# A minibinder against a Sphingomonas DUF4102 domain

A phenylalanine near the target's C-terminus marked one end of a long binding site, which ran along a helical stretch and across to a set of strands. The target was a DUF4102 domain-containing protein from Sphingomonas, and the binder was a 79-residue miniprotein that met it with two helices.

Target sequence: MALTALAIRNAKPRAKPHKLADAHSLYLLITPSGAKYWRLGYRFLDKQKTLALGVWPDVGLAEARDKRDAARKLIADSVDPLIETRRRKLCAQIDATIFQGCRRGMVS

Starting binder sequence: SEEEIERLLEYNFQQELNAFQQKLEQDVAAYIQQRQAQGGGADPDEIQLEVDFLADERDDRFLAEMIKKYYRRYRRLAQ

Backbone model:
């Protein structure tokens, strides 16, 4: 069953975290405080892993699905999207402060 | 030249980043195992939220260390 933007907007927090599932292991995690986090469950090298894709509503449903599909391409190419996403984040931050070209190692 | 200095520092940073990610993965796995061993109150979604917070804290610490370490190296070599 696929999510709709309306279902996401109307989802209410519960006493414990709970999930609203979309296709291909994308889900929205709803915390008791009402925060809504996009996550992707996946397997890599025989380990079950979780990738954070952003926060509703800053990241909408369509963007979350695009990020899921991008992550699935990395997995198909034997690249761990968690490692790649962290590398891109940290390289961008240190490049802004210290040096350029840090990001190139992730692409080559 | 400045480009050569950047390439050297980028290579060294990539090696430190690889080691950091490997260590963090090990620490996260150990944390999850410890939390799961605590028994019937271990909600996987709560554990994952805790892991996300842990990873963010470690990323911030690592970045602060790298800025301090590599800022001095870059300035020294660029002279």
């Amino acid at each position: 069953m696929a999510l709709t933007a309306l279902a996401i907007r109307n989802a209410k927090p519960r006493a414990k975290p709970h999930k609203l599932a979309d296709a291909h292991s994308l889900y929205l995690l709803i915390t008791p405080s009402g925060a809504k986090y996009w996550r992707l469950g996946y397997r890599f090298l025989d380990k079950q892993k979780t990738l954070a894709l952003g926060v509703w509503p800053d990241v909408g449903l369509a963007e979350a699905r695009d990020k899921r599909d991008a992550a699935r391409k990395l997995i198909a190419d034997s690249v761990d999207p968690l490692i790649e996403t962290r590398r891109r984040k940290l390289c961008a931050q240190i490049d802004a402060t210290i040096f350029q070209g840090c990001r190139r190692g992730m692409v080559s | 030249s400045e480009e050569e200095i950047e390439r050297l520092l980028e290579y060294n940073f990539q090696q430190e980043l690889n080691a950091f990610q490997q260590k963090l993965e090990q620490d996260v796995a150990a944390y999850i195992q410890q939390r799961q061993a605590q028994g019937g109150g271990a909600d996987p979604d709560e554990i994952q939220l805790e892991v996300d917070f842990l990873a963010d804290e470690r990323d911030d610490r690592f970045l602060a260390e790298m800025i301090k370490k590599y800022y001095r190296r870059y300035r020294r070599l660029a002279q």

All structures and outcomes here were computational predictions, and none was measured. Each candidate was made by mutating the best design so far and was compared with that design.

## The binder's first helix and its surroundings

The first candidate combined p.Glu10Ser and p.Tyr70Asn, and its predicted affinity fell sharply relative to the starting design. Binder Glu10 had rested against target Gly101 and Cys102, hydrogen bonding to the latter's backbone, while Tyr70 on the second helix had touched target Phe99. Neither smaller replacement kept a steady contact. The binder shifted, and its Leu9 also left Phe99. The loss could not be assigned to either mutation alone.

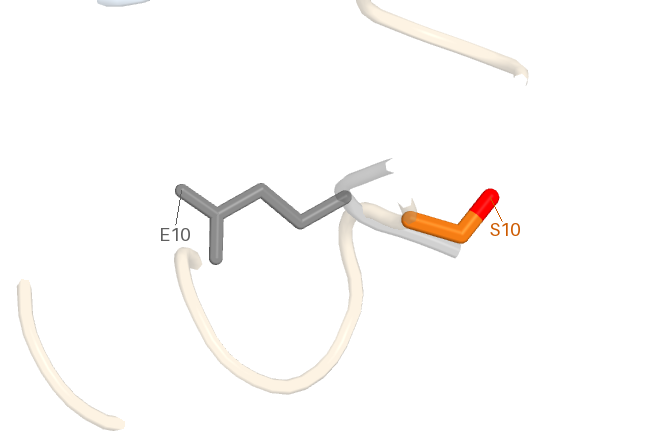
The p.Glu10Ser site, with the old binder laid onto the new pose; close-ups show old side chains in gray, new ones in orange and target residues in blue, though none lay near enough here. Each close-up shows one of several predicted models, with close polar atoms joined by dashes; only those that persist from model to model count as bonds in the text.

Following p.Glu10Met alone, the target was predicted to be bound better. Methionine traded the glutamate's contacts for packing against target Cys91 and Phe99, and binder Phe13 gained a contact with target Leu90. A flexible, nonpolar side chain probably suited this greasy surface better than a charged one. This candidate became the best design so far.

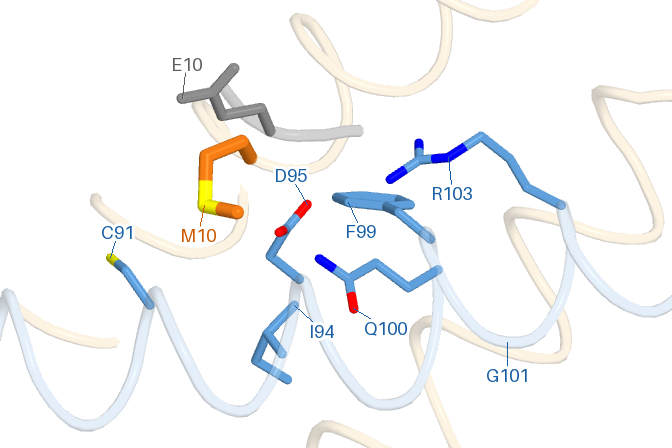
The p.Glu10Met site, with target Cys91, Ile94, Asp95 and Phe99 among the residues drawn.

For the binder carrying p.Gly41Glu, the modelled association was on par with the best design so far. Gly41, in the loop between the binder's helices, had only grazed target Lys16. Glutamate found no lasting partner despite that nearby positive charge, and the mutation was not kept.

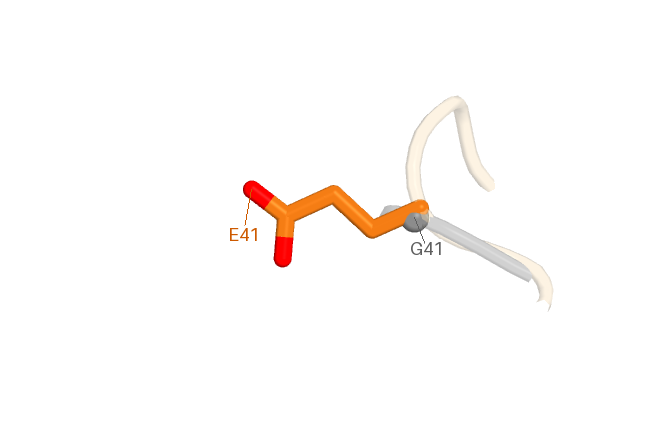
The p.Gly41Glu site, with no target residue close enough to draw.

With p.Leu17Thr, computed binding got much worse. Leu17, midway along the binder's first helix, had lain against target Arg87, whereas threonine touched Ile83 and Arg86. The pose moved, pulling binder Leu9 off target Phe99 and binder Phe13 off Cys91 and Ile94. Threonine is shorter, more polar and less comfortable in a helix, so leucine may have been holding the helix in register.

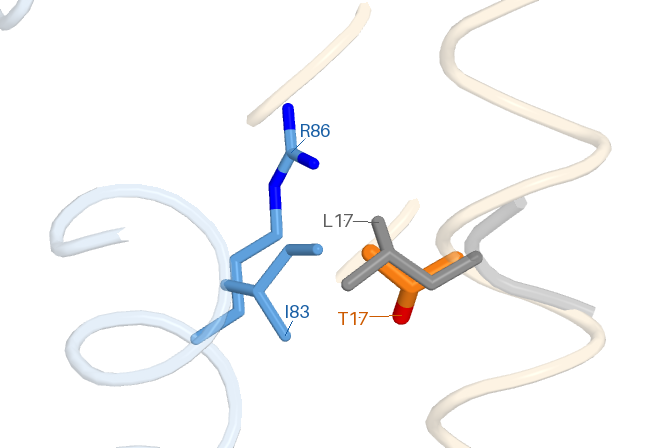
The p.Leu17Thr site beside target Ile83 and Arg86, with the old binder laid onto the new pose.

Once p.Glu6Lys and p.Phe13Ser were made, the binder was expected to grip far more loosely. Lys6 stayed on target Phe99 and exchanged the glutamate's salt bridge to Arg103 for one to Asp95. Binder Phe13 had covered target Leu90, Cys91 and Ile94, but serine merely brushed Leu90, and the pose shifted. Removing the ring from a hydrophobic patch was a plausible cause, although the pairing left that unproven.

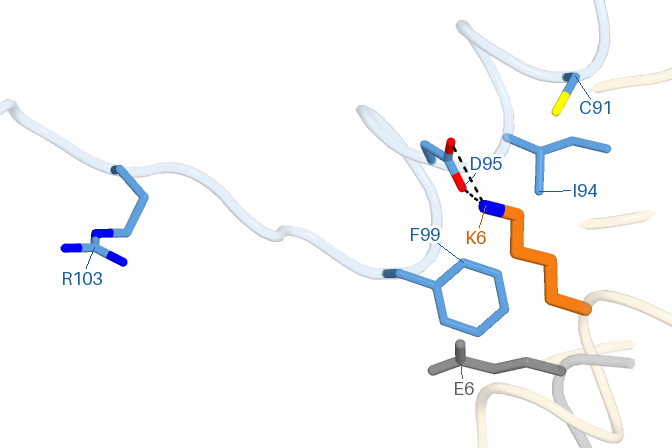
The p.Glu6Lys site, with target Cys91, Ile94, Asp95, Phe99 and Arg103.

For the candidate with p.Glu6Arg and p.Phe53Lys, predicted affinity rose. Arg6, like the lysine before it, bridged to target Asp95 while lying against Phe99, and binder Met10 and Tyr70 both gained contact with target Ile94. Position 53 on the second helix had no steady partner before or after. The visible changes thus centered on the Arg6 end, but neither mutation was tested alone. Both were carried forward.

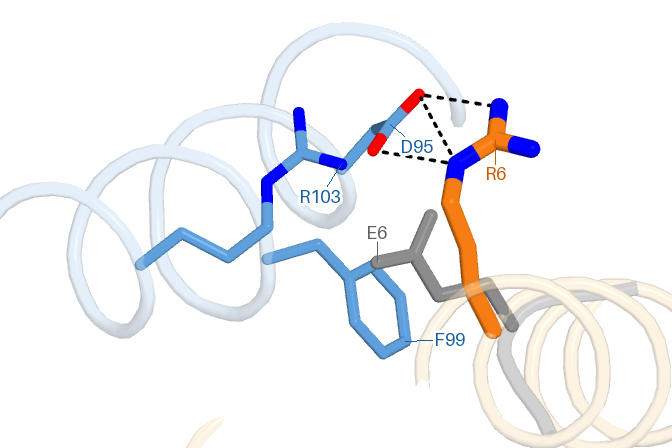
The p.Glu6Arg site, with target Asp95, Phe99 and Arg103.

## The target's strands and the middle of the site

Following p.Asp45Phe, the model had the target bound better than by the best design so far. Asp45, early in the binder's second helix, had touched target Pro17, Lys19 and Leu29 and formed a salt bridge with Lys19. Phenylalanine gave up the bridge but kept those neighbors and also reached His18 and Tyr27. Binder Gln48 gained hydrogen bonds to target Tyr27 and Arg39. Covering this surface with a ring was apparently worth more than the charge pair, and the mutation was kept.

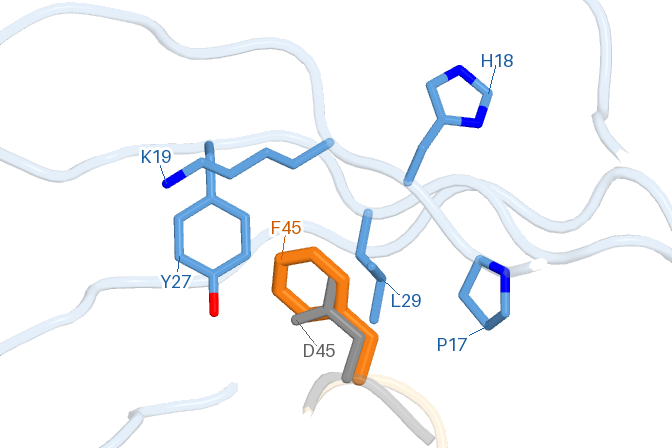
The p.Asp45Phe site, with target Pro17, His18, Lys19, Tyr27 and Leu29.

For the binder carrying p.Gln21Lys and p.Gln48Asp, the predicted association was strongly disfavored. Gln21 on the first helix had nestled against target Ile83 and Arg86, hydrogen bonding to Arg86 and the Ile83 backbone. Lysine, positive like the arginines around it, made only glancing contact with target Arg87. The shorter Asp48 hydrogen bonded to target Thr50 but lost Tyr27 and Arg39. Glutamine can both donate and accept hydrogen bonds, which may have suited both sites, though their shares in the loss were unresolved.

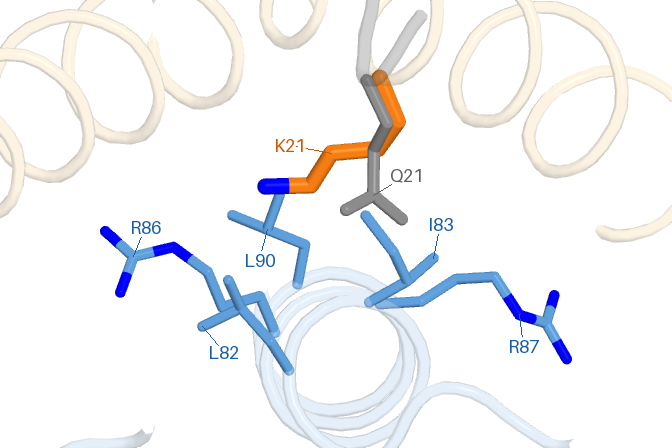
The p.Gln21Lys site, with target Leu82, Ile83, Arg86, Arg87 and Leu90.

With p.Glu16Asp, computed binding stayed about where it was. Neither acid held a steady target contact from this position on the binder's first helix. A salt bridge between binder Glu3 and target Arg103 disappeared at no evident cost, suggesting that it was dispensable. Glu16 remained.

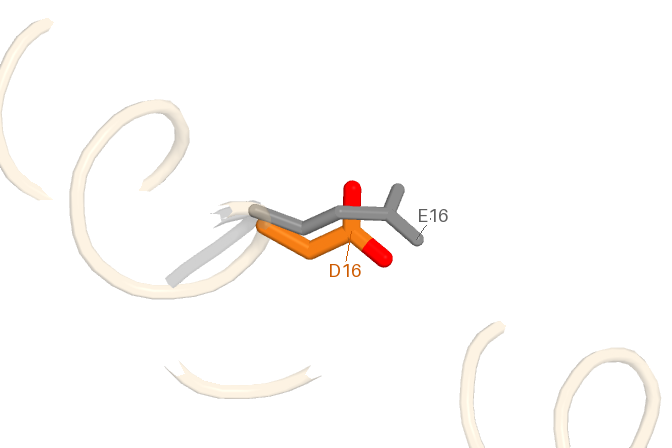
The p.Glu16Asp site, with no target residue close enough to draw.

## Along the target's helical face and over to the strands

Once p.Glu2Leu and p.Phe13Ile were made, the binder was predicted to grip more loosely than the best design so far. Near the binder's N-terminus, Glu2 had touched target Met106, whereas leucine lay against Phe99 and Cys102. Ile13 retained target Leu90 and Ile94 but lost Cys91, as did its binder neighbor Gln14. Both candidates that replaced Phe13 therefore fared worse, consistent with a need for its broad ring, but each carried a second mutation.

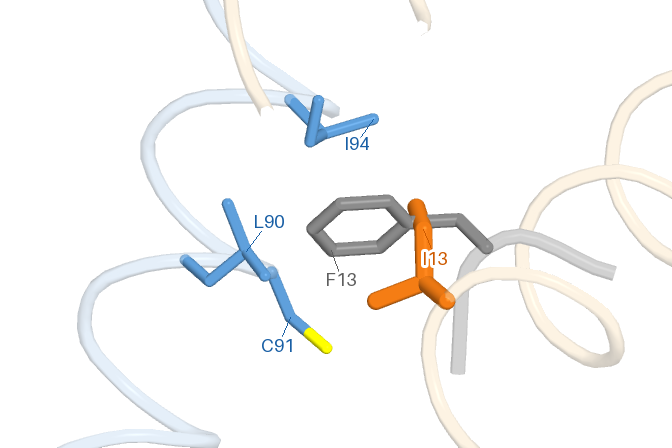
The p.Phe13Ile site, with target Leu90, Cys91 and Ile94.

For the p.Ile67Val variant, predicted affinity stayed level. Both side chains reached target Thr97 from the binder's second helix, so the extra carbon of isoleucine seemed to contribute little. With nothing gained, Ile67 stayed.

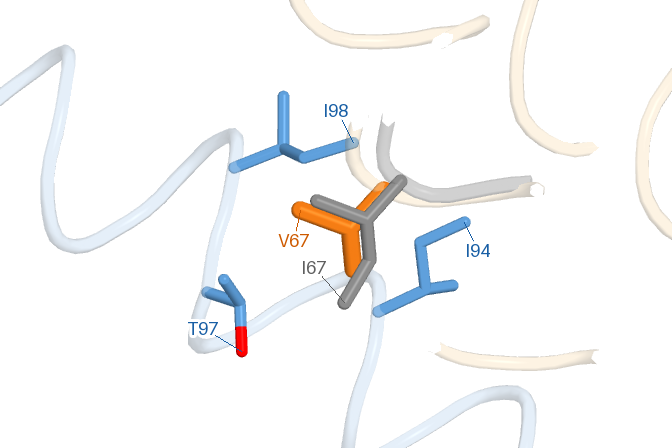
The p.Ile67Val site, with target Ile94, Thr97 and Ile98.

Following p.Phe45Tyr, the target was expected to be bound about as well as before. Tyrosine lost the contact with target His18 but still covered Pro17, Lys19, Tyr27 and Leu29. The shared aromatic ring was probably what mattered, and the added hydroxyl brought no clear benefit. Phe45 was retained.

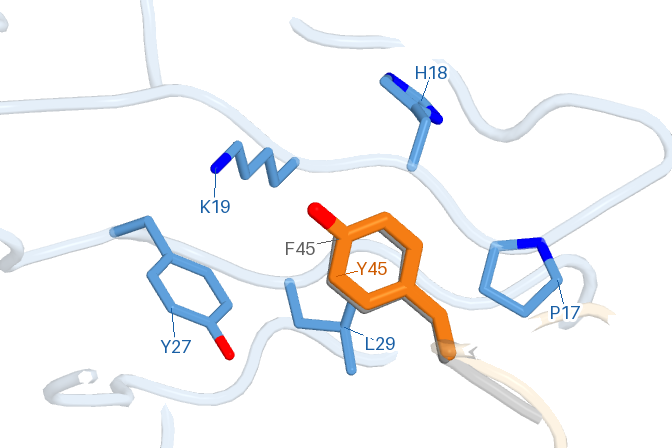
The p.Phe45Tyr site, with target Pro17, His18, Lys19, Tyr27 and Leu29.

For the binder carrying p.Met10Tyr, the modelled association was disfavored. In the best design so far, Met10 touched target Cys91, Ile94, Asp95 and Phe99. Tyrosine kept only Cys91 and Phe99, and the salt bridge from binder Arg6 to target Asp95 was lost. A rigid ring probably could not settle among these residues as a flexible methionine did, so greater bulk was no substitute for fit.

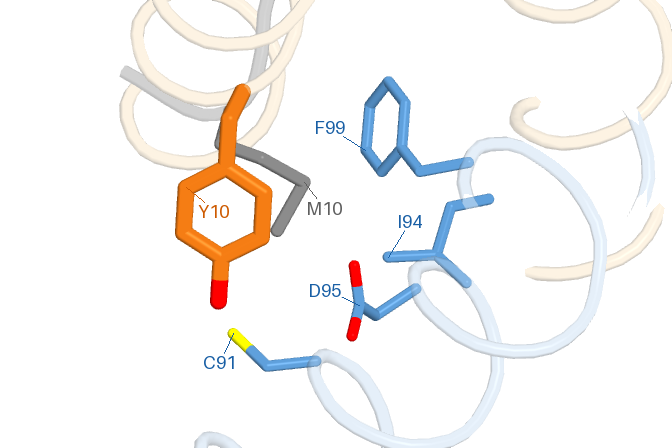
The p.Met10Tyr site, with target Cys91, Ile94, Asp95 and Phe99.

## The binder's N-terminus and the target's lysines

With p.Glu2Gln, computed binding was essentially unchanged. Removing the charge at binder position 2 also ended its contact with target Met106, which apparently mattered little. The mutation was not adopted.

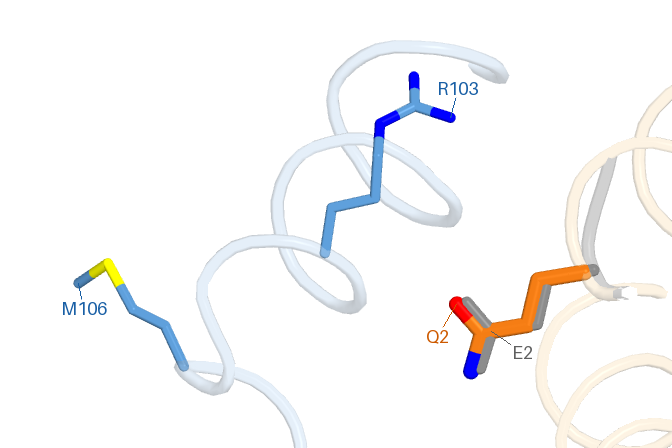
The p.Glu2Gln site, with target Arg103 and Met106.

Once p.Glu2Asp was made, the binder was predicted to grip about as tightly as the best design so far. Aspartate kept the charge on a shorter side chain and likewise let go of target Met106. Together with the glutamine result, this suggested a tolerant position at the edge of the interface. Glu2 stayed.

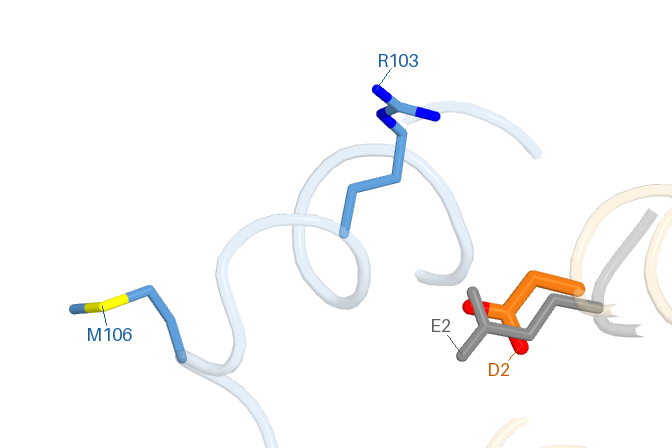
The p.Glu2Asp site, with target Arg103 and Met106.

For the p.Glu25Met variant, predicted affinity fell steeply. Glu25, on the binder's first helix, had formed salt bridges with Lys47 and Lys49 on the target's strands. Methionine could form neither and leaned on target Ile83, while binder Gln21 lost its packing there. The same substitution had helped at position 10 among largely nonpolar neighbors, but here it probably removed a needed partner for the lysines. It was discarded.

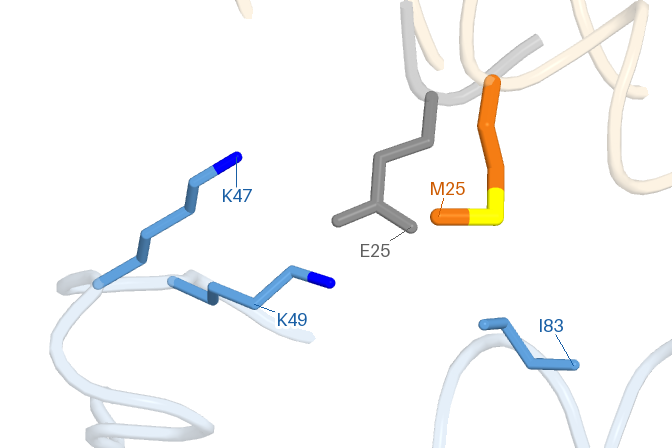
The p.Glu25Met site, with target Lys47, Lys49 and Ile83.

## The whole interface

The best design overall carried p.Glu6Arg, p.Glu10Met, p.Asp45Phe and p.Phe53Lys. It was predicted to bind far better than the starting design, and its interface was modelled with confidence.

Final binder sequence: SEEEIRRLLMYNFQQELNAFQQKLEQDVAAYIQQRQAQGGGADPFEIQLEVDKLADERDDRFLAEMIKKYYRRYRRLAQ

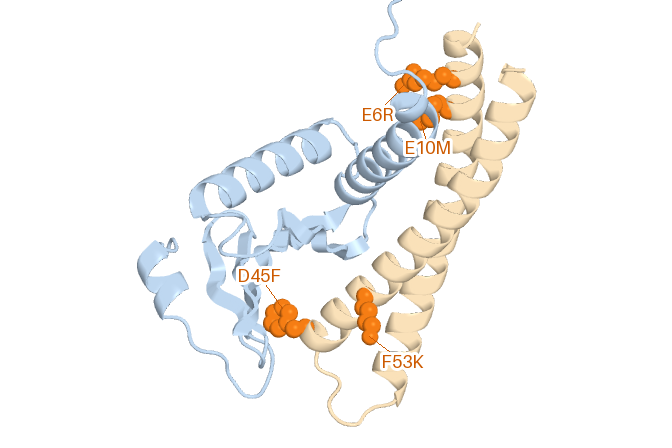
The final complex, with the target in pale blue, the binder in pale orange and the side chains that differ from the start as orange spheres.

On the target's helical face, the predictions favored nonpolar side chains of the right shape: a flexible methionine at binder position 10 among Cys91, Ile94 and Phe99, and leucine at 17 against Arg87. Paired mutations also supported, less firmly, phenylalanine at 13 over Leu90, Cys91 and Ile94, and arginine at 6 beside Asp95. Near the target's strands, the predictions favored an aromatic ring at binder position 45, either phenylalanine or tyrosine, over Pro17, Tyr27 and Leu29.

Between these patches they favored polar partners: glutamate at binder position 25 for target Lys47 and Lys49 and, judged only as a pair, glutamines at 21 for Ile83 and Arg86 and at 48 for Tyr27 and Arg39. Binder positions 2, 16, 41 and 67 tolerated the single mutations tried but offered no gain. The changes to avoid, on these predictions, were small polar residues in the first helix's packing face, tyrosine at position 10 and loss of the negative charge facing the target's lysines.